# A nanobody against a RidA family protein

A glutamate sits on the face of a helix, with another glutamate one turn away on either side and nonpolar side chains close by. That is the heart of our site on the target, a RidA family protein from Mycobacteriales. Our binder is a nanobody of 126 residues.

Target sequence: MSDNTIGSPPKPSGPYSPSVRRGNLVFTAGQCGYRADKTLADGFEAQTELALENLRAALAVSDATLADVVTVNVFLTDPGQFEAMNVIYSEFFGDHQPARTTVTVTLRPGVLFEINAQAVLS

Starting nanobody: QVQLQESGGGLVQAGGSLRLSCAASGGTISRRAMAWFRQAPGKAREFAAGISADGGTTDYEDSVKGRFTISRDNAKNTMYLQMNSLKPEDTAVYYCAASLFDSSRTLSDGRDYIYWGKGTQVTVSS

Modelled complex:
Amino acid sequence: MSDNTIGSPPKPSGPYSPSVRRGNLVFTAGQCGYRADKTLADGFEAQTELALENLRAALAVSDATLADVVTVNVFLTDPGQFEAMNVIYSEFFGDHQPARTTVTVTLRPGVLFEINAQAVLS
Amino acid sequence: QVQLQESGGGLVQAGGSLRLSCAASGGTISRRAMAWFRQAPGKAREFAAGISADGGTTDYEDSVKGRFTISRDNAKNTMYLQMNSLKPEDTAVYYCAASLFDSSRTLSDGRDYIYWGKGTQVTVSS
């Protein structure tokens, strides 16, 4: 794994950055459950976990950690997956509880979960 | 983030046995498929054994079937590989790997194993 892409977000598929930093503020692009080869993980739970790991990696591009996150936006395609999302989300964030908005939307084909974050560095 | 640490490797004579352990921290393995991959010098990493999240399904590479037994103890957050009747061709670095939650891929498919240990050396002398 010499070019280990675990811990790095997938390369953007369009004209945007994984995250942008201005002063102590960090804003991530939306992160989905894409593997490093840009295929989607199979199923809601796998996509959700991978999107969260991609979010961690996107934050790291701007020297932020999960503990720096103050707000997230969660996008689901199926509101019936809200409880399943919460199980995975709560294990990922642990005791850290940023502000969160969750909405149901249409996402790109096959994408079941998307998340972005805003962080404030000390 | 799940971190995996292998132990139990070493030098053993052909015909002998070793038991590898893979301890997980930073997250639970209970909803994850787990696997052992191995890499001999100069060769690609290959699947050796895999086990489903609940332990109900196992899979083995043909050359180890009947000699290796994969198991897990979800309460201890640990996976094991019992390796019996070891042969010199079993010499490799053995890596434990953990899948994404509820991966639907077959146990031998490496694409959903996203957490990897650093590996433990097994050397089988003739």

That central glutamate is the target's E49. Numbering runs sequentially along each chain and follows no antibody scheme. Every complex here is a computed model, and every outcome is a prediction, with nothing measured. Each design makes substitutions in the working design, the best nanobody so far, and is compared with it.

## 1. F101N and Y115R

We begin in CDR3 with F101N and Y115R, which together rank far worse. The binder's F101 lies against the target's E49 and I88, while its Y115 hydrogen-bonds to the target's E49 and E53. The variant cannot be placed reliably. Losing the aromatic surfaces may be the cost, but we cannot apportion it.

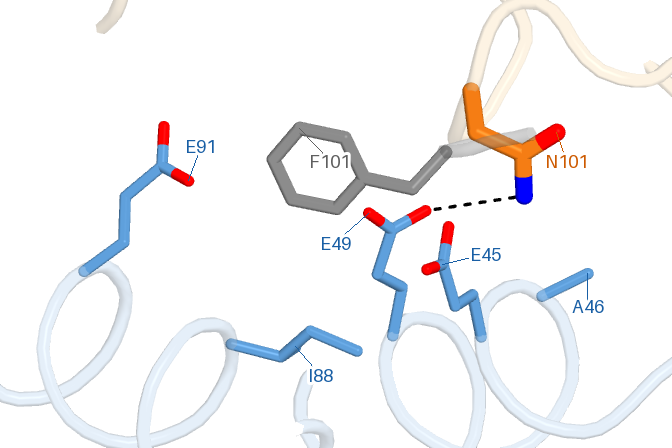
F101N near target E49 and I88, with the old side chain gray, the new one orange and target residues blue. Throughout, dashed lines are the polar contacts of just the one model drawn; the discussion ignores those that don't recur across predictions.

## 2. G27F

G27F, in CDR1, comes out behind in the prediction. The glycine only grazes the target's E91, and with phenylalanine the pose becomes uncertain. Perhaps the loop needs glycine's flexibility, or has no room for a ring.

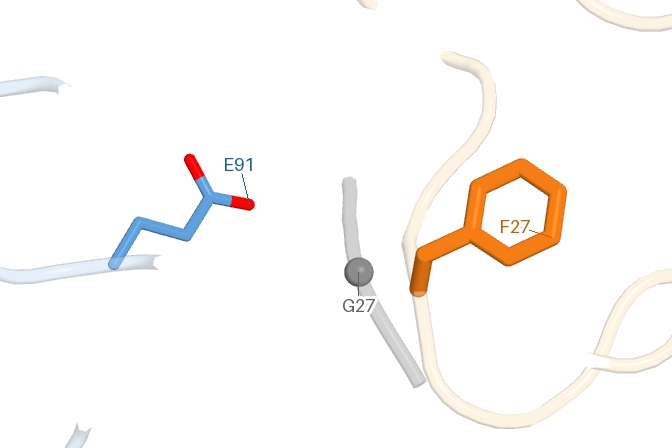
G27F beside target E91.

## 3. I114Y and Y115K

The CDR3 pair I114Y and Y115K is predicted to weaken binding greatly. The binder's I114 hardly reaches the target's I6, whereas Y115 is well engaged with the target's acidic helix. Lysine offers a complementary charge but no ring. Without a dependable pose, we cannot tell what either newcomer does.

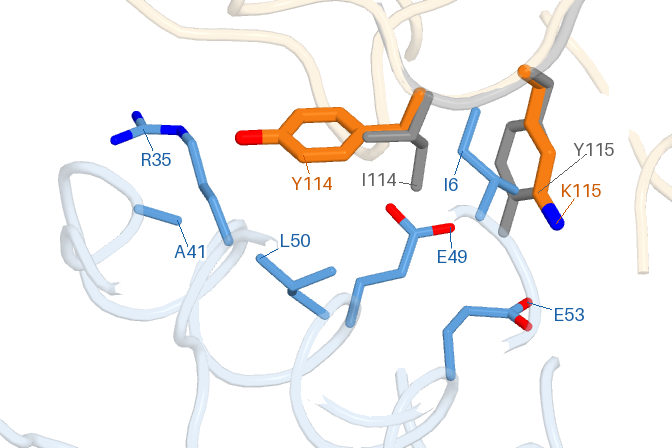
I114Y and Y115K near target I6, E49 and E53, overlaid on the earlier pose.

## 4. T28H and R32N

With T28H and R32N in CDR1, the design is far inferior by the score. The binder's T28 hydrogen-bonds through its backbone to the target's E91, and R32 forms a salt bridge with the target's E49. Neutral asparagine cannot supply that bridge, a plausible reason why the model finds no settled pose, although histidine may contribute.

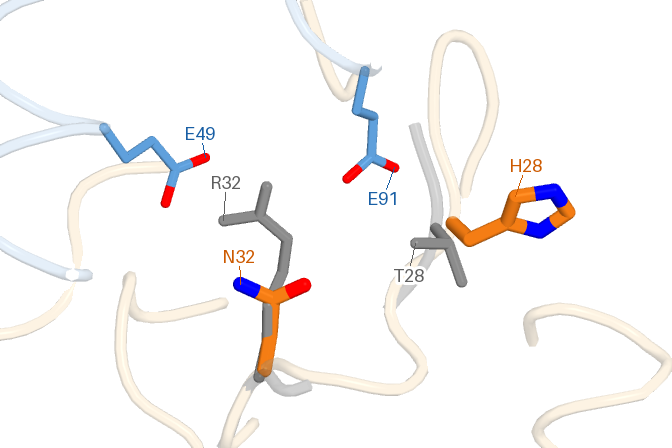
T28H and R32N near target E49 and E91, overlaid on the earlier pose.

## 5. R31K and L100I

R31K in CDR1 and L100I in CDR3 together rank worse. The arginine only brushes the target's E45 and V87, while the leucine nestles against the target's A46, E49 and L50. Both substitutions look conservative, yet the pose is now doubtful. Isoleucine branches closer to the backbone and may fit that patch less well.

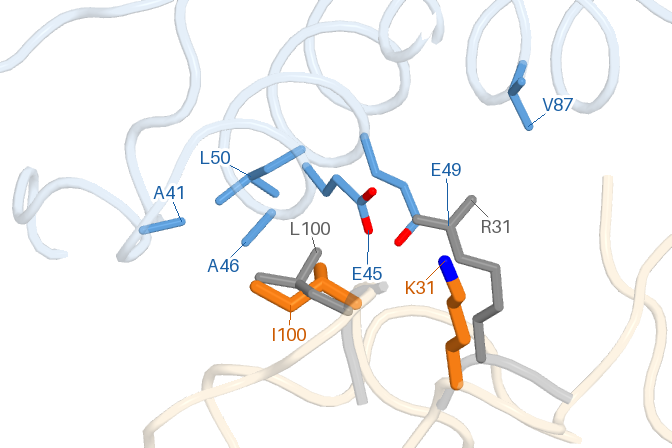
L100I and R31K around target E45, A46, L50 and V87.

## 6. D112Q

On its own, D112Q in CDR3 is predicted to be strongly deleterious. The aspartate pairs with the target's R35, though it also lies near the target's negative D42. Glutamine removes both attraction and repulsion, and no trustworthy pose emerges. We can infer that, in this nanobody, the attraction or the aspartate's role in shaping the loop matters more.

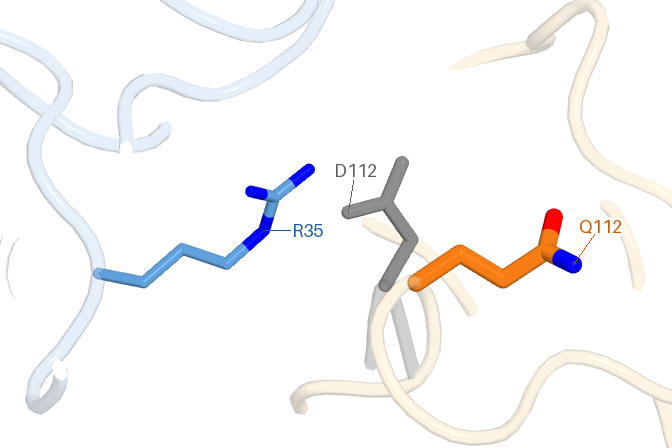
D112Q near target R35, overlaid on the earlier pose.

## 7. R105S and D112H

Combining R105S and D112H in CDR3 puts the design far behind in the prediction. The binder's R105 bridges to the target's D42, and its D112 to the target's R35, each with a like charge nearby. The substitutions probably forfeit both pairings with this target loop, and the binder's placement is unresolved.

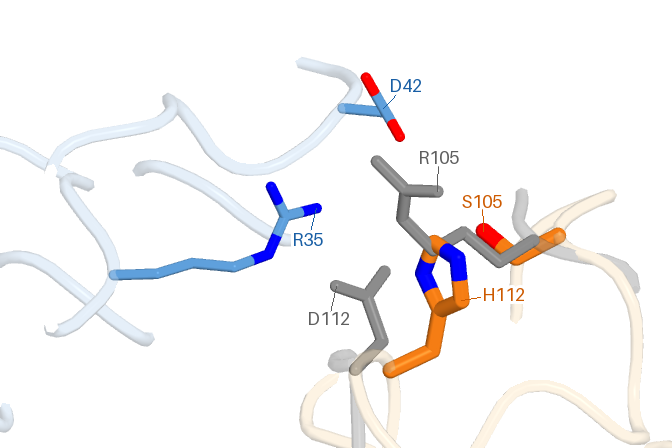
R105S and D112H near target R35 and D42, overlaid on the earlier pose.

## 8. R32Y and Y115Q

R32Y in CDR1 with Y115Q in CDR3 ranks much worse. Both original residues engage the target's E49, one by charge and the other by a hydrogen bond. Their replacements can hydrogen-bond, but yield no reliable pose, which suggests that polarity alone is not enough.

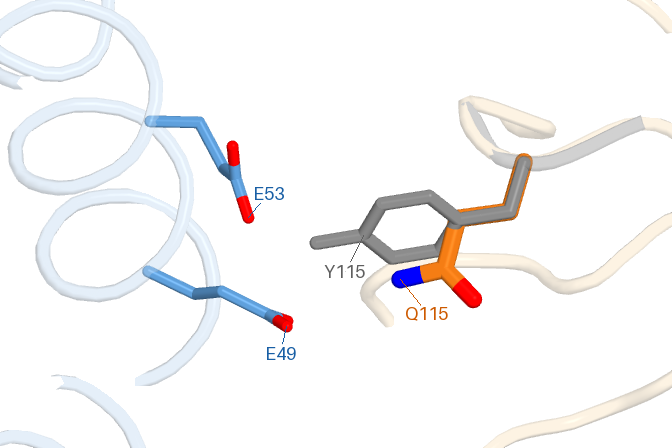
Y115Q near target E49 and E53, overlaid on the earlier pose.

## 9. R111K and Y115A

In CDR3, R111K and Y115A are predicted to weaken binding sharply. The binder's R111 sits near the target's positive R35, and lysine keeps the same charge. Alanine gives up Y115's ring and hydroxyl, and again the pose is uncertain. Every design lacking this tyrosine has fared badly, which implicates it, though always alongside another substitution.

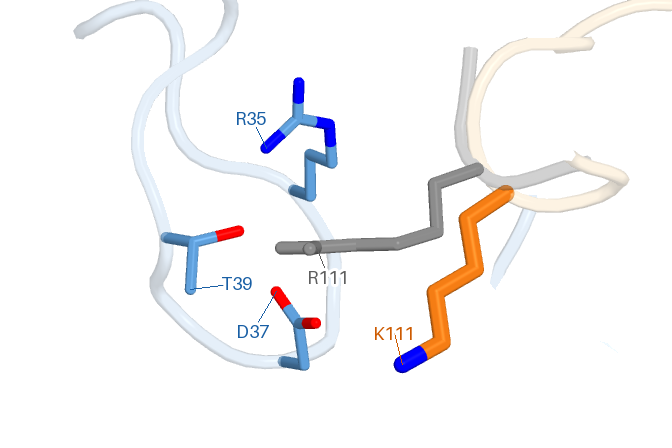
R111K near target R35, D37 and T39, overlaid on the earlier pose.

## 10. F101R and I114Y

F101R and I114Y, both in CDR3, come out ahead in the prediction and give us a new working design. Arginine keeps the phenylalanine's backbone hydrogen bond to the target's E49 and its packing with E49 and I88. It also leans on the target's E45 and forms a salt bridge with E91. Notice the fit: a long carbon stem for packing, and a positive tip for the acids.

Where isoleucine made little contact, Y114 rests against the target's N4, L50 and E53. The binder's Y115 gains packing with the target's E49, and its D112 no longer crowds the target's D42. Either substitution could drive the gain. I114Y also appears in design 3, so suspicion there shifts toward Y115K.

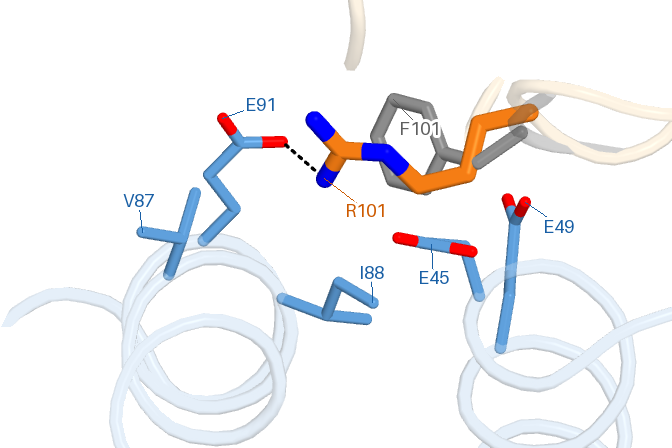
F101R among target E45, E49, I88 and E91.

## 11. S104R

S104R, in CDR3, is predicted to be neutral, so we keep the serine. Both side chains merely skim the target's D42. Elsewhere, the binder's R31 and R101 gain salt bridges with the target's E45, while R101 loses its packing there. New salt bridges in a model do not guarantee a better ranking.

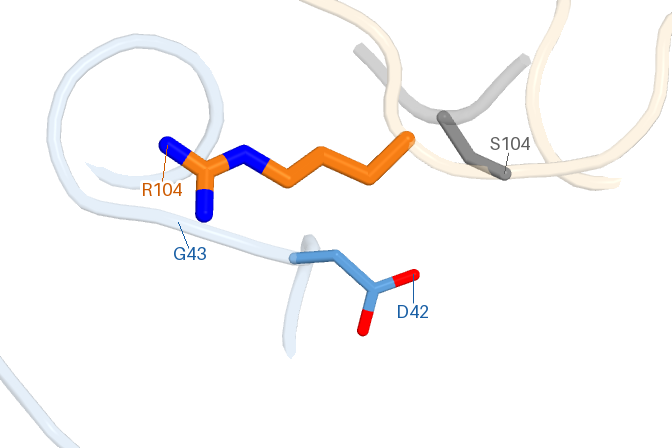
S104R beside target D42 and G43.

## 12. A53I and D102G

A53I in CDR2 and D102G in CDR3 rank better, and both join the working design. Binder position 53 has no consistent target contact before or after. The binder's D102 presses a negative charge against the target's E45. Glycine scarcely touches it, and the binder's R31 and R101 now bridge to that glutamate. Since those bridges also appear in design 11, relief of repulsion is the likelier explanation, though A53I may help indirectly.

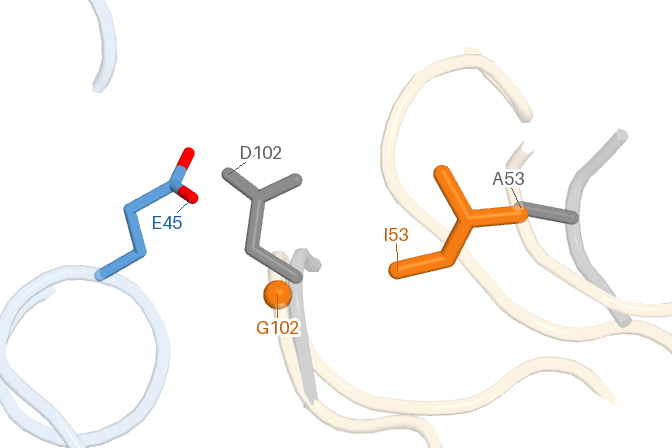
D102G and A53I, with target E45 drawn.

## 13. R101F and Y114L

The CDR3 substitutions R101F and Y114L prove far inferior by the score. Phenylalanine retains the packing and the backbone bonds to the target's A46 and E49, but loses the salt bridges to E45 and E91. Leucine gives up the target's L50, contacting E49 and E53 and making a backbone bond to T5.

The pose shifts. The binder's R31 trades the target's E45 for E91, and its D112 regains a lapsed bridge to the target's R35. Meanwhile, the binder's L100 and Y115 stop packing against the target's E49, so the center of the interface may be loosening.

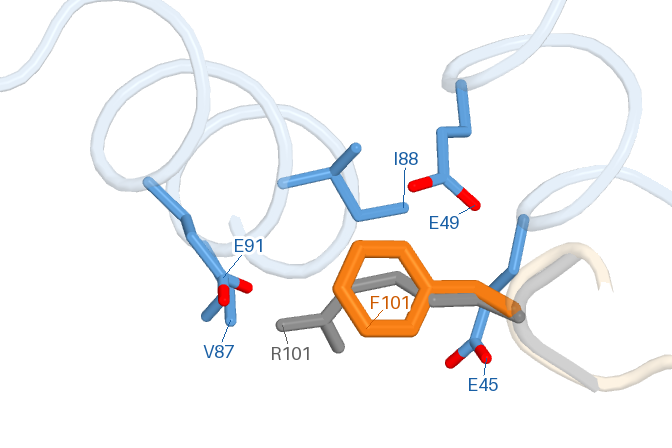
R101F among target E45, E49, I88 and E91.

## 14. R101L and R105K

R101L with R105K, both in CDR3, ranks about level, and the working design stands. Leucine preserves the packing and backbone bonds at binder position 101 without the salt bridges. Lysine keeps the bridge to the target's D42, packs against it, and avoids the target's R35. Either the charge at 101 is dispensable, or the lysine offsets its loss.

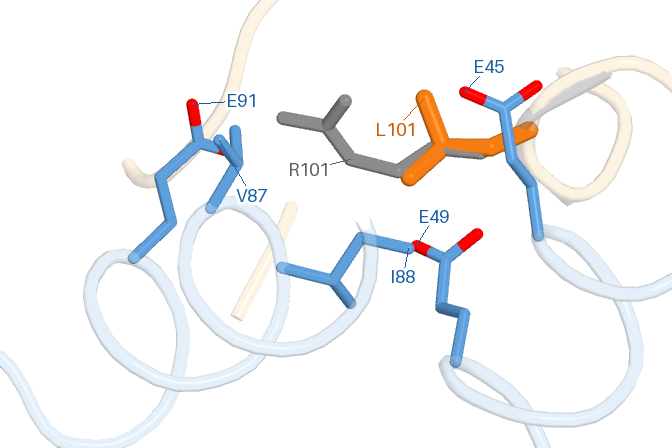
R101L among target E45, E49, I88 and E91.

## 15. R32K

R32K, alone in CDR1, is predicted to strengthen binding, and we carry it forward. By now the arginine bridges to both E49 and E91 of the target, whereas lysine pairs only with E49. Its smaller charged tip may sit more comfortably, but the contacts themselves do not explain the gain.

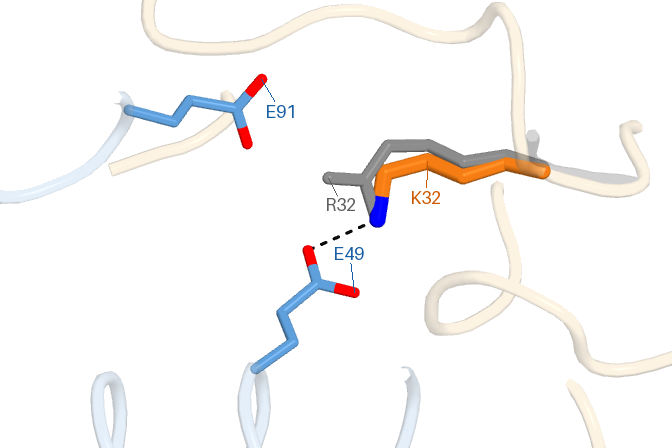
R32K near target E49 and E91.

## 16. I53A and Y114Q

I53A in CDR2 and Y114Q in CDR3 fall far behind in the prediction. Binder position 53 still makes no lasting target contact. The tyrosine covers the target's L50 and E53, while glutamine only grazes N4 and L50. The binder also loses T28's bond to the target's E91 and R101's bridge to its E45. The missing ring is the more direct suspect, though it is not isolated.

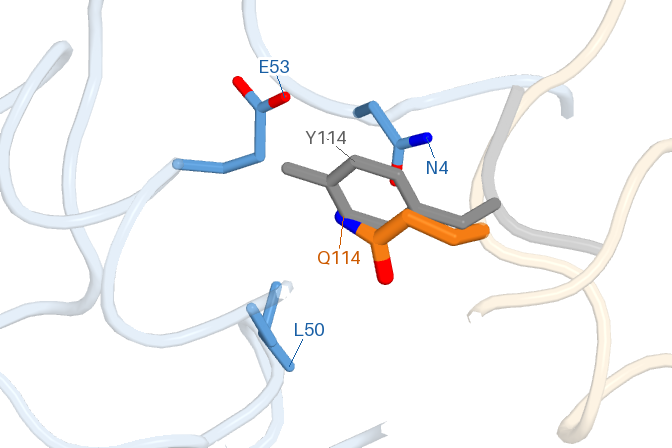
Y114Q near target N4, L50 and E53.

## 17. R101Y

R101Y, in CDR3, is predicted to be highly deleterious. Tyrosine lies against the target's E45, E49, I88 and E91 and keeps the backbone bond to E49. Gone are the salt bridges, the backbone bond to the target's A46, and the bond from binder T28 to target E91. Leucine is tolerated without a charge in design 14, so the bulky ring may be part of the problem.

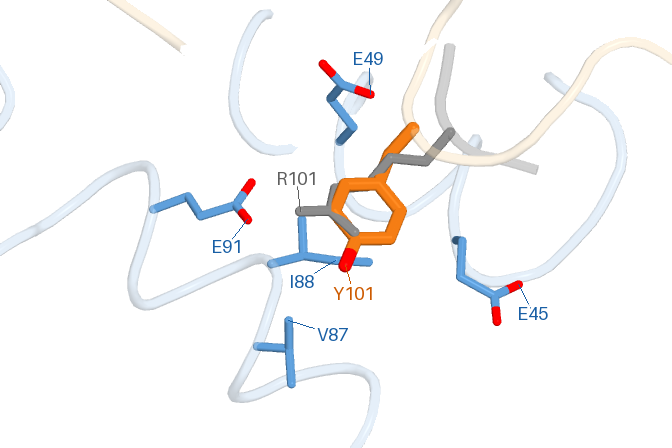
R101Y among target E45, E49, I88 and E91.

## 18. R101L and Y114F

R101L and Y114F, both in CDR3, rank far worse. Leucine again keeps the packing and backbone bonds without the salt bridges, and phenylalanine still covers the target's L50 and E53. Yet the pose moves: binder T28 loses target E91, and binder R111 and D112 approach like charges at target R35 and D42.

Comparison with design 14 hints that the tyrosine's hydroxyl matters, but the two also differ at binder positions 32 and 105, so the cause remains open.

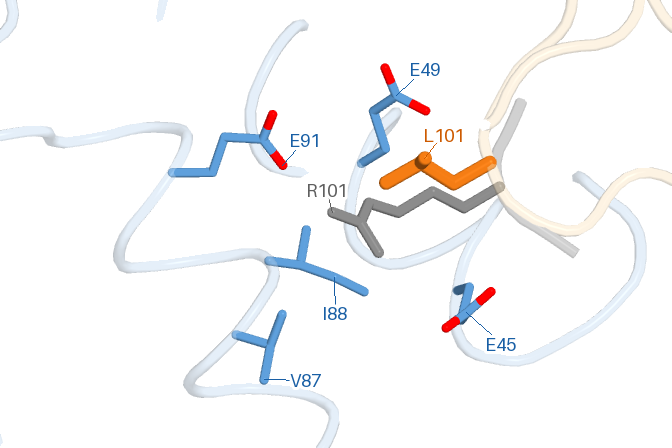
R101L among target E45, E49, I88 and E91.

## What this target wants

Our best nanobody is design 15, carrying R32K, A53I, F101R, D102G and I114Y. It ranks far better than the start, and its interface is modelled with confidence.

Final nanobody: QVQLQESGGGLVQAGGSLRLSCAASGGTISRKAMAWFRQAPGKAREFAAGISIDGGTTDYEDSVKGRFTISRDNAKNTMYLQMNSLKPEDTAVYYCAASLRGSSRTLSDGRDYYYWGKGTQVTVSS

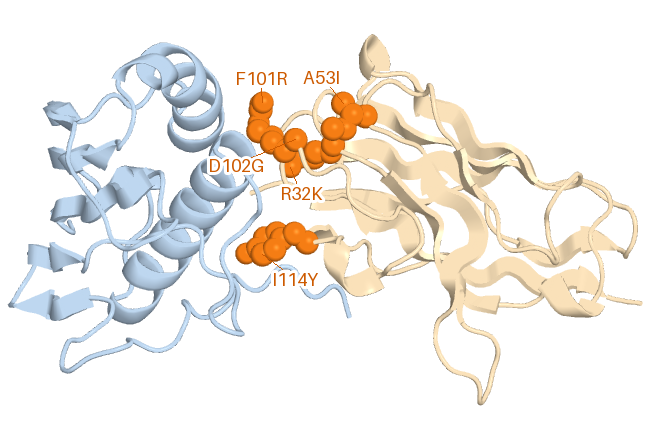
The final complex, with the target pale blue, the binder pale orange and the side chains that differ from the start as orange spheres.

The predictions favor a binder that meets the target's glutamates with positive charge while covering the nonpolar surface between them. Binder K32 pairs with target E49, and binder R31 with target E45. At binder position 101, arginine combines packing, backbone bonds and bridges to target E45 and E91, although leucine holds level when paired with K105.

Around this core, the favored design has leucine at 100 against target A46 and L50, tyrosine at 114 over target L50 and E53, and tyrosine at 115 hydrogen-bonding to target E49 and E53. At the edges, it keeps the T28 backbone against target E91 and a positive residue at 105 for target D42. It also retains D112, whose replacement is costly early on, even though its salt bridge does not persist.

The models argue against an acid at binder position 102, a bulky ring at 27, tyrosine at 101 and loss of charge at 32. They also discourage replacing either tyrosine at 114 or 115. Much of this evidence comes from paired substitutions, so it supports the combination more firmly than any single residue.